Side-Chain Substitutions in a Minibinder for a Winged Helix-Turn-Helix Regulator

The starting design is an 87-residue minibinder that lays its first two helices against a winged helix-turn-helix transcriptional regulator from Cryptosporangium.

Target: MLSETPDEDACAQVLGVISRIGNKWTMLVLGRLRTGPRHFGELRRSVTGISHRMLTLTLRDLEADGFVTRRADPPHVKYALTERGVRMLDSVLALAAIAIDKK

Starting design: SNLSQENKKKIQGMLEDKMGYFFDKNPDLGDKVDKKLSEALEQVSGPPKTVVIFLVDPDGQKYKLTVFLTFDENGNVIKVDYKLEKQ

Predicted starting complex, target first:
Amino acid sequence: MLSETPDEDACAQVLGVISRIGNKWTMLVLGRLRTGPRHFGELRRSVTGISHRMLTLTLRDLEADGFVTRRADPPHVKYALTERGVRMLDSVLALAAIAIDKK
Amino acid sequence: SNLSQENKKKIQGMLEDKMGYFFDKNPDLGDKVDKKLSEALEQVSGPPKTVVIFLVDPDGQKYKLTVFLTFDENGNVIKVDYKLEKQ
Repeated sequence: MLSETPDEDACAQVLGVISRIGNKWTMLVLGRLRTGPRHFGELRRSVTGISHRMLTLTLRDLEADGFVTRRADPPHVKYALTERGVRMLDSVLALAAIAIDKK
Repeated sequence: SNLSQENKKKIQGMLEDKMGYFFDKNPDLGDKVDKKLSEALEQVSGPPKTVVIFLVDPDGQKYKLTVFLTFDENGNVIKVDYKLEKQ
């Protein structure tokens, strides 16, 4: 049985996405937004061990990739998943399910 | 320190909520406040009314952060406010 292999452009695109989500902070932050919008302080406290700097860098990358939106609402700033972000989170959860399944 | 860990965590969280927009814009200062507030709260012998923190950002700009704390009769923090002054 011959298997079909993705072309080099598709592989590069997939590897690019994997590289962006291979950071544990990215996966954790996406997960915390699953249940709805969070303000910056809530996110920082919910992701154990993350610094203010690392959270900001992570959120900036997610925003630049179109996975989250940022809304200033002083004294808060709120973050929420975009539709593209929801699909990304679903893919991350599917990968996590495979990683936990030791068959 | 005579302050409970629950009070210390609540003070830090309430301040972070009050300063969330500022810390989003200045995350290095947020990390410094987190550390210095924790250190100051470890050194108090009872519920303080104020905590003063001095900060320097990466560009050398100096700040004085005054944190105002209100406690109820049971010693639980119920309000956190702040004043931030460029030096």

Binder helix 1 runs from the target's helical Arg44 and Arg45 to the strands and loop that carry Arg70, Pro75 and Val77. Binder helix 2 meets target Ser51, His52 and Arg53. All structures and effects on binding described here are computed predictions, not measurements. Each candidate is made from, and compared with, the best design so far, called the reference.

1. Tyr21Leu + Asp24Glu. Binder Tyr21 rests against target Ala72, Pro74 and Val77, and shares a backbone hydrogen bond with Pro75. Binder Asp24 touches target Phe40 and Val77, forms a salt bridge with Arg70 and hydrogen-bonds to Tyr79. The candidate scores about level with the reference, which is retained. Leu21 keeps only Val77, while Glu24 loses Val77 but preserves the other interactions, suggesting that a longer acid can serve here.

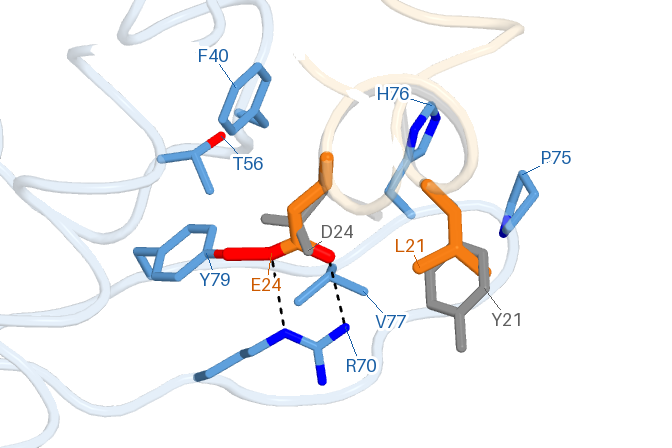
Tyr21Leu and Asp24Glu near target Phe40, Arg70, Val77 and Tyr79, with old side chains gray, new ones orange and target residues blue, as in all close-ups. The close-ups each come from a single predicted structure, whose polar contacts are dashed; the text follows the consensus of the predictions, so the two can differ.

2. Tyr21Leu + Pro47Ala. Binder Tyr21 lies against the target's Pro74 loop, whereas binder Pro47, in a loop of its own, has no stable target contact. The pair is computed to be neutral and is not kept. Leu21 lines target residues Pro74 through Val77 and retains the backbone bond, and Ala47 makes no lasting contact. An aromatic ring thus appears dispensable at position 21.

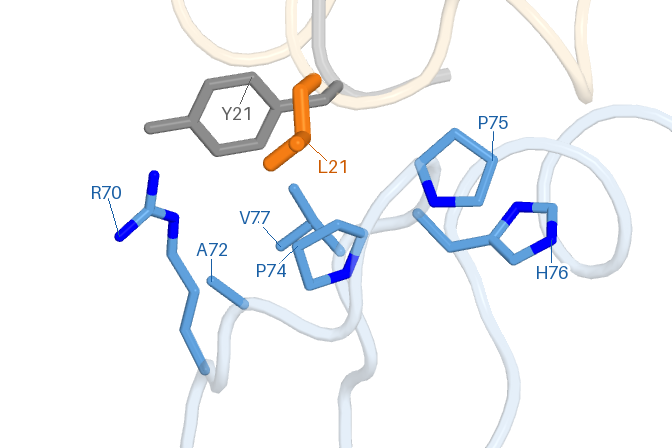
Tyr21Leu beside target Ala72, Pro74, Pro75, His76 and Val77.

3. Asp17Gly + Lys25Glu. Binder Asp17 forms a salt bridge with target Arg45, and binder Lys25 sits near the like charge of target Arg70. This candidate scores far below the reference, and no reliable binding mode is predicted. Glycine removes the carboxylate and tends to loosen helices, which may outweigh any benefit of an acid near Arg70.

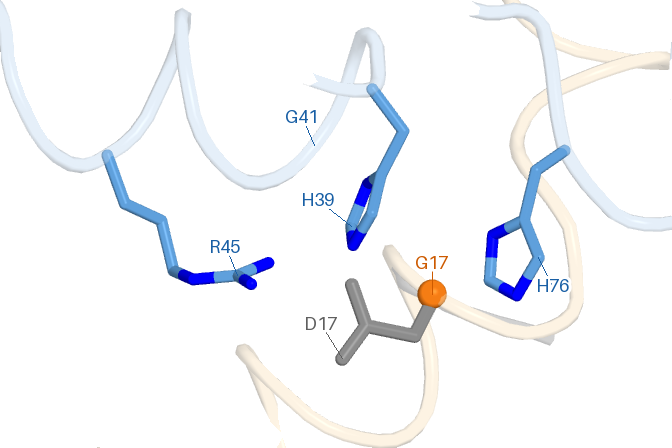
Asp17Gly, overlaid on the reference pose, near target Gly41, Arg45 and His76.

4. Asp24Gln + Gly30Ala. Binder Asp24 engages target Arg70 and Tyr79, while binder Gly30 only grazes target His52. The combination is computed to be unfavorable. Gln24 retains just Phe40, and binder Tyr21 loses Ala72 and its backbone bond to Pro75. Ala30 now leans on His52, which also gains a hydrogen bond from binder Asp34. These gains probably cannot offset the missing charge at position 24.

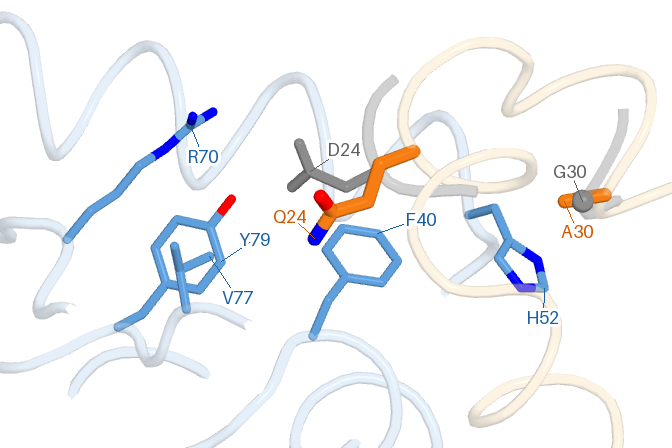
Asp24Gln and Gly30Ala with target Phe40, His52, Arg70 and Tyr79.

5. Tyr21Asp + Asp31Lys. Binder Tyr21 covers a largely nonpolar target patch. Binder Asp31 touches target Ser51 and His52, hydrogen-bonding to His52 and to the backbone of His52 and Arg53. The result falls far below the reference, with the binder's placement uncertain. Either substitution could be responsible: one puts charge against nonpolar groups, and the other replaces a hydrogen-bond acceptor with a cation.

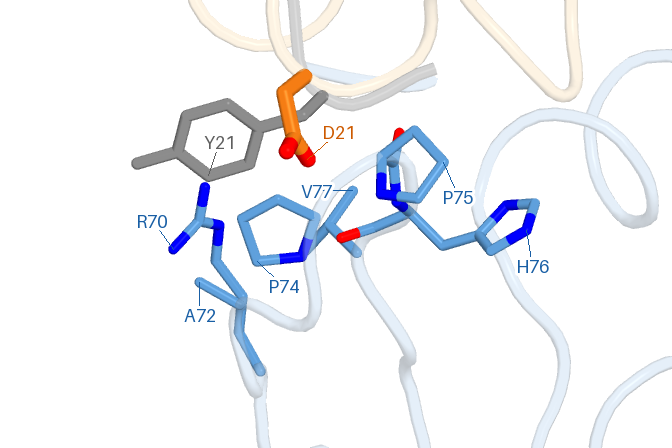
Tyr21Asp, overlaid on the reference pose, near target Ala72, Pro74 and Val77.

6. Glu16Gln + Asp28Ser. Binder Glu16 lies against target Gly41 and Arg44, pairs with Arg44 and Arg45, and hydrogen-bonds to His52. Binder Asp28 pairs with target Arg53. The change is computed to be strongly unfavorable, leaving no dependable model of the complex. Both substitutions neutralize acids facing arginines, so lost charge pairing is a likely cause.

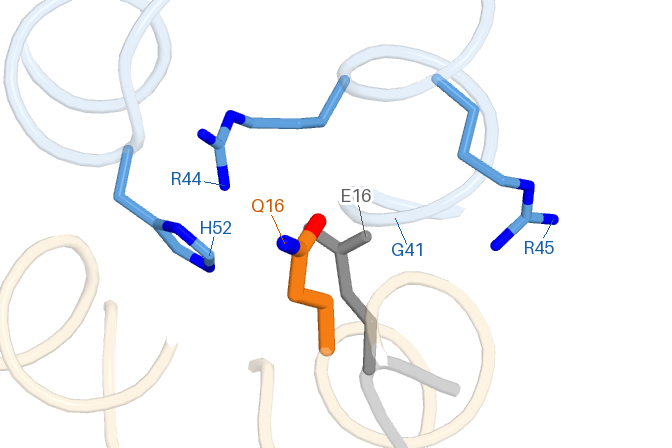
Glu16Gln among target Gly41, Arg44, Arg45 and His52.

7. Asp31Tyr + Asp34Gln. Binder Asp31 accepts hydrogen bonds from the target backbone at His52 and Arg53, and binder Asp34 only brushes target Arg44 and His52. The candidate scores far below the reference and lacks a well-defined orientation. A bulky tyrosine is unlikely to reproduce the close approach of a carboxylate to the backbone, although lost charge at position 34 may contribute.

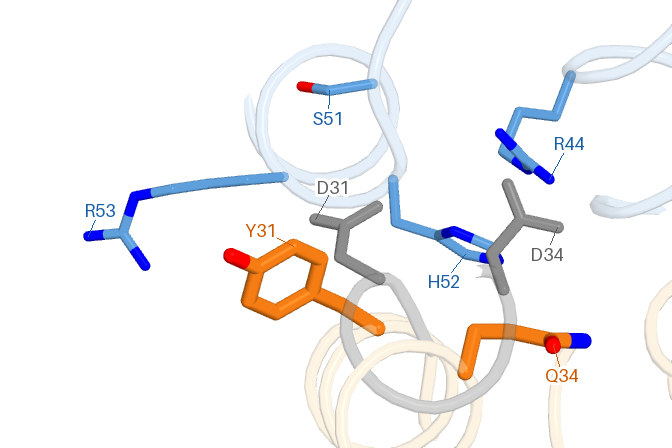
Asp31Tyr and Asp34Gln near target Arg44, Ser51, His52 and Arg53.

8. Phe23Tyr + Asp24Val. Binder Phe23 rests on target His52, and its neighbor Asp24 bonds to target Arg70 and Tyr79. Together the substitutions are computed to be highly unfavorable, and the predicted docking becomes unreliable. Valine can make neither polar interaction and is a poorer fit for a helix than most nonpolar residues. The added hydroxyl at position 23 may also be hard to accommodate.

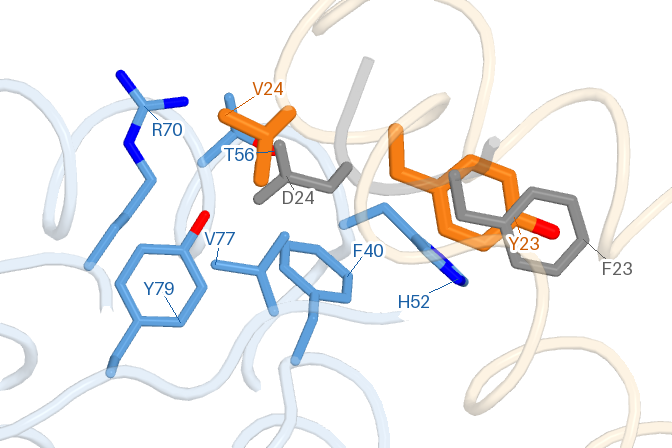
Phe23Tyr and Asp24Val with target Phe40, His52, Arg70 and Tyr79.

9. Met19Val + Asp28Glu. Binder Met19 makes marginal contact with target Pro75, while binder Asp28 forms the salt bridge to target Arg53. The pair scores far below the reference, without a trustworthy predicted complex. Since charge is conserved, the contacts offer no clear explanation. The length of the acid may matter, or the branched valine may disturb helix 1.

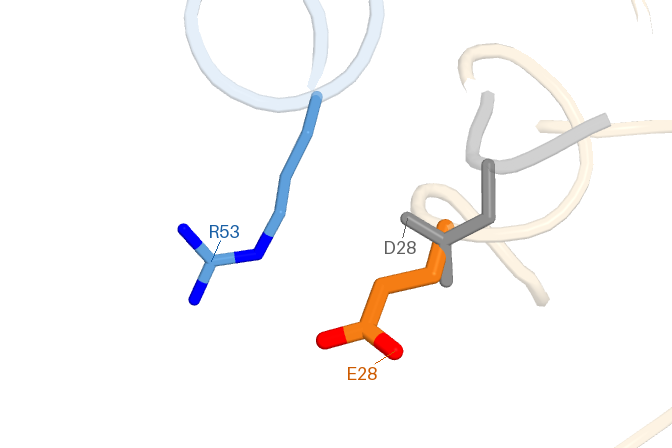
Asp28Glu beside target Arg53.

10. Asp17Lys + Asp24Glu. The original aspartates pair with target Arg45 and Arg70, respectively. This candidate is computed to be unfavorable. Lys17 touches Arg45 without a salt bridge, and binder Glu16 and Gly13 lose their polar bonds to that arginine. Glu24 contacts target Phe40 and Tyr79 but no longer pairs with Arg70. Because Glu24 is tolerated in candidate 1, the charge reversal is the likelier cause.

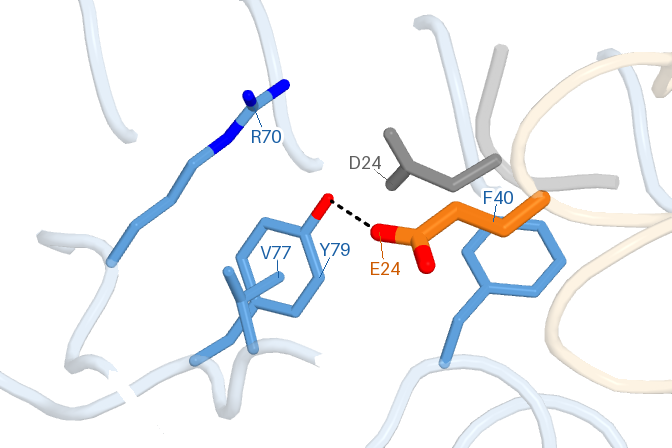
Asp24Glu with target Phe40, Arg70, Val77 and Tyr79.

11. Asp17Ala + Asp28Ser. Binder Asp17 and Asp28, on different helices, form salt bridges with target Arg45 and Arg53. The candidate scores far below the reference, and the binder finds no convincing position. Alanine suits a helix well, so the missing carboxylates are a plausible explanation, though their individual contributions cannot be separated.

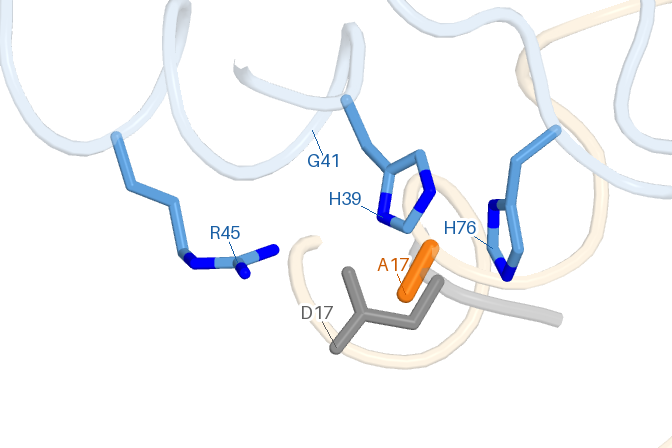
Asp17Ala near target His39, Gly41, Arg45 and His76.

12. Lys18Ala + Tyr21Glu. Binder Lys18 skims target Pro75, and binder Tyr21 lies on target Ala72, Pro74 and Val77. The computed effect is strongly unfavorable, with the arrangement of the complex left in doubt. As in candidate 5, an acid faces a nonpolar patch, suggesting that negative charge does not suit every part of this basic surface.

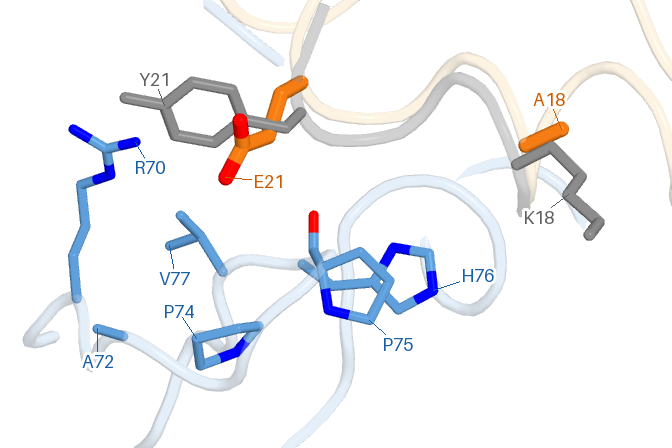
Lys18Ala and Tyr21Glu near target Ala72, Pro74, Pro75 and Val77.

13. Phe23Trp + Pro27Leu. Binder Phe23 touches target His52, and binder Pro27, early in helix 2, nestles against target His52, Arg53 and Thr56. The pair scores far below the reference and yields no credible binding geometry. Both replacements are larger and may crowd His52. Removing proline could also alter the junction between the binder's helices.

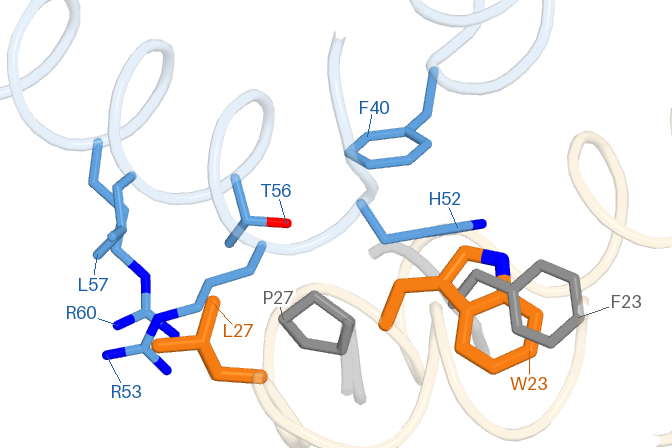
Phe23Trp and Pro27Leu with target Phe40, His52, Arg53 and Thr56.

14. Asp28Asn + Gly30Lys. Binder Asp28 pairs with target Arg53, and binder Gly30 lies just within reach of target His52. These substitutions are computed to be very unfavorable, and the modelled placement is doubtful. Asparagine preserves the shape of aspartate without its charge, while lysine adds bulk and positive charge. Both plausibly weaken the attraction to this basic region.

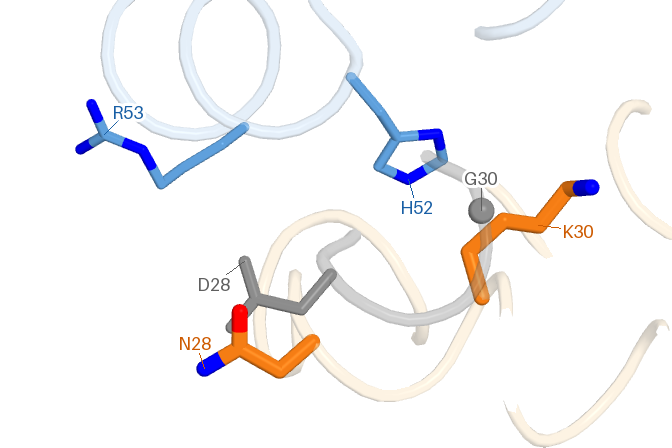
Asp28Asn and Gly30Lys beside target His52 and Arg53.

15. Tyr21Phe + Phe23Arg. Binder Tyr21 contacts the target's Pro74 loop, and binder Phe23 contacts target His52. The candidate scores far below the reference, with no secure fit predicted. Position 21 manages without its hydroxyl in the leucine variants, so suspicion falls on Arg23, a long cation introduced opposite an arginine-rich surface.

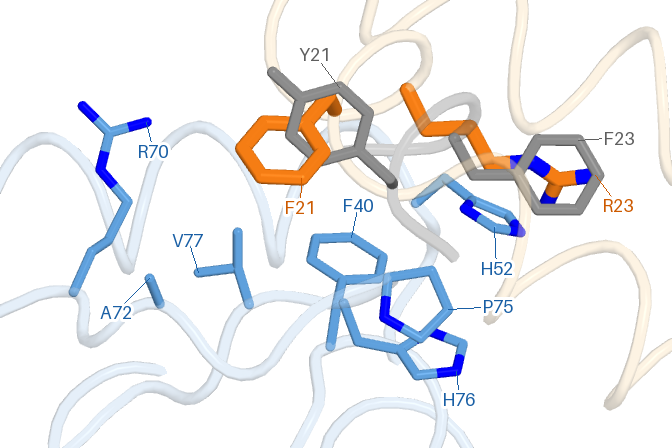
Tyr21Phe and Phe23Arg near target Phe40, His52, Arg70 and Val77.

16. Phe23Leu + Asp24Glu. Binder Phe23 rests on target His52, while binder Asp24 touches target Phe40 and Val77 and bonds to Arg70 and Tyr79. The combination is computed to be favorable and becomes the reference. Leu23 only lightly contacts Phe40 and His52. Glu24 keeps all the aspartate's interactions and also lies against Tyr79. Glu24 brought no gain in earlier pairings, so the smaller neighbor may help it settle, or may help in its own right.

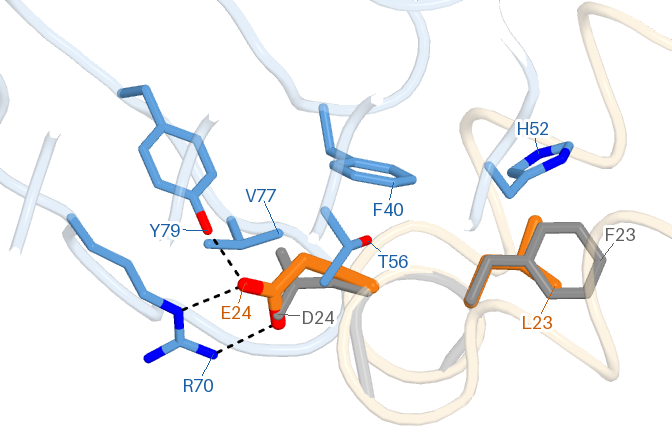
Phe23Leu and Asp24Glu with target Phe40, His52, Arg70, Val77 and Tyr79.

17. Tyr21Leu + Lys25Glu. In the new reference, binder Tyr21 touches target Ala72, Pro74 and Pro75, and binder Lys25 remains near target Arg70. The candidate scores above the reference, and both substitutions are carried forward. Leu21 contacts Ala72, Pro74 and Val77 and keeps the backbone bond to Pro75. Glu25 forms a salt bridge with Arg70, and binder Asp34 gains a hydrogen bond to target His52. Turning repulsion into attraction is the likely benefit, which would point to Asp17Gly as the liability in candidate 3.

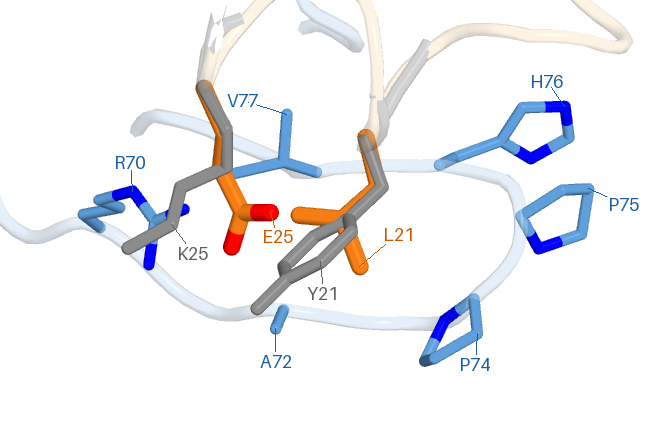
Tyr21Leu and Lys25Glu with target Arg70, Ala72, Pro74 and Val77.

18. Gln12Lys + Met14Glu. Binder Gln12 and Met14 lie in helix 1, and neither has a persistent target contact. The pair is computed to be favorable and is adopted. The new side chains also make no steady contact, and the bond from binder Asp34 to target His52 disappears. The contacts do not explain the gain, though an indirect effect on the helix is possible.

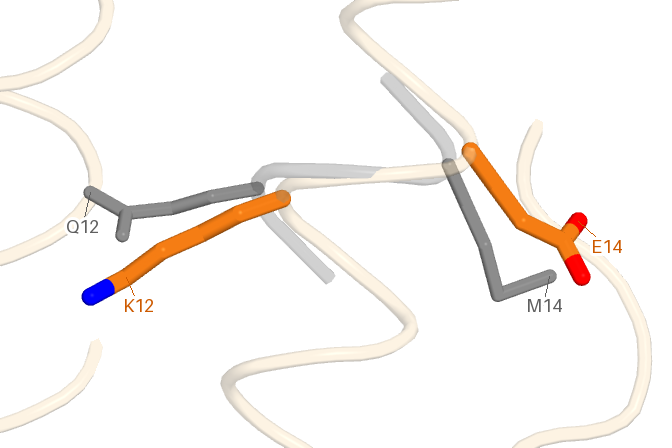
Gln12Lys and Met14Glu, with no target residue close enough to be drawn.

Candidate 18 is the best design overall. It carries Gln12Lys + Met14Glu + Tyr21Leu + Phe23Leu + Asp24Glu + Lys25Glu, scores far above the starting design and has a confidently predicted interface.

Final design: SNLSQENKKKIKGELEDKMGLFLEENPDLGDKVDKKLSEALEQVSGPPKTVVIFLVDPDGQKYKLTVFLTFDENGNVIKVDYKLEKQ

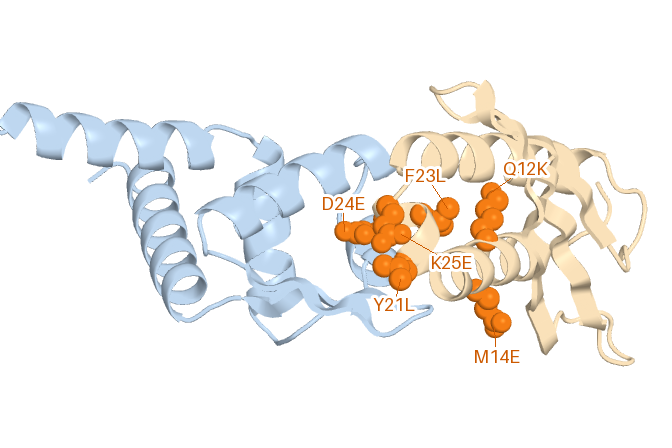
The whole final complex, with the target pale blue, the binder pale orange and side chains that differ from the start shown as orange spheres.

The predictions favor a binder that meets this target's arginines with well-placed acids: Glu16 for target Arg44 and Arg45, Asp17 for Arg45, Glu24 and Glu25 for Arg70, and Asp28 for Arg53. Binder Glu24 also hydrogen-bonds to target Tyr79, and binder Asp31 secures the target backbone at His52 and Arg53.

Between these charges, the predictions favor compact, nonpolar side chains. Leucine or tyrosine at binder position 21 covers target Ala72, Pro74 and Val77. Leucine suits position 23, and Pro27 fits against target His52, Arg53 and Thr56. The binder backbone also contributes, bonding to target Arg45 from Gly13 and to target Pro75 from positions 20 and 21.

The changes to avoid are neutralizing or reversing the interface acids, placing an acid at position 21, and adding bulk or positive charge around target His52. Even lengthening Asp28 to glutamate is suspect. Because every candidate combines substitutions, these preferences are inferences from pairs and remain to be tested singly.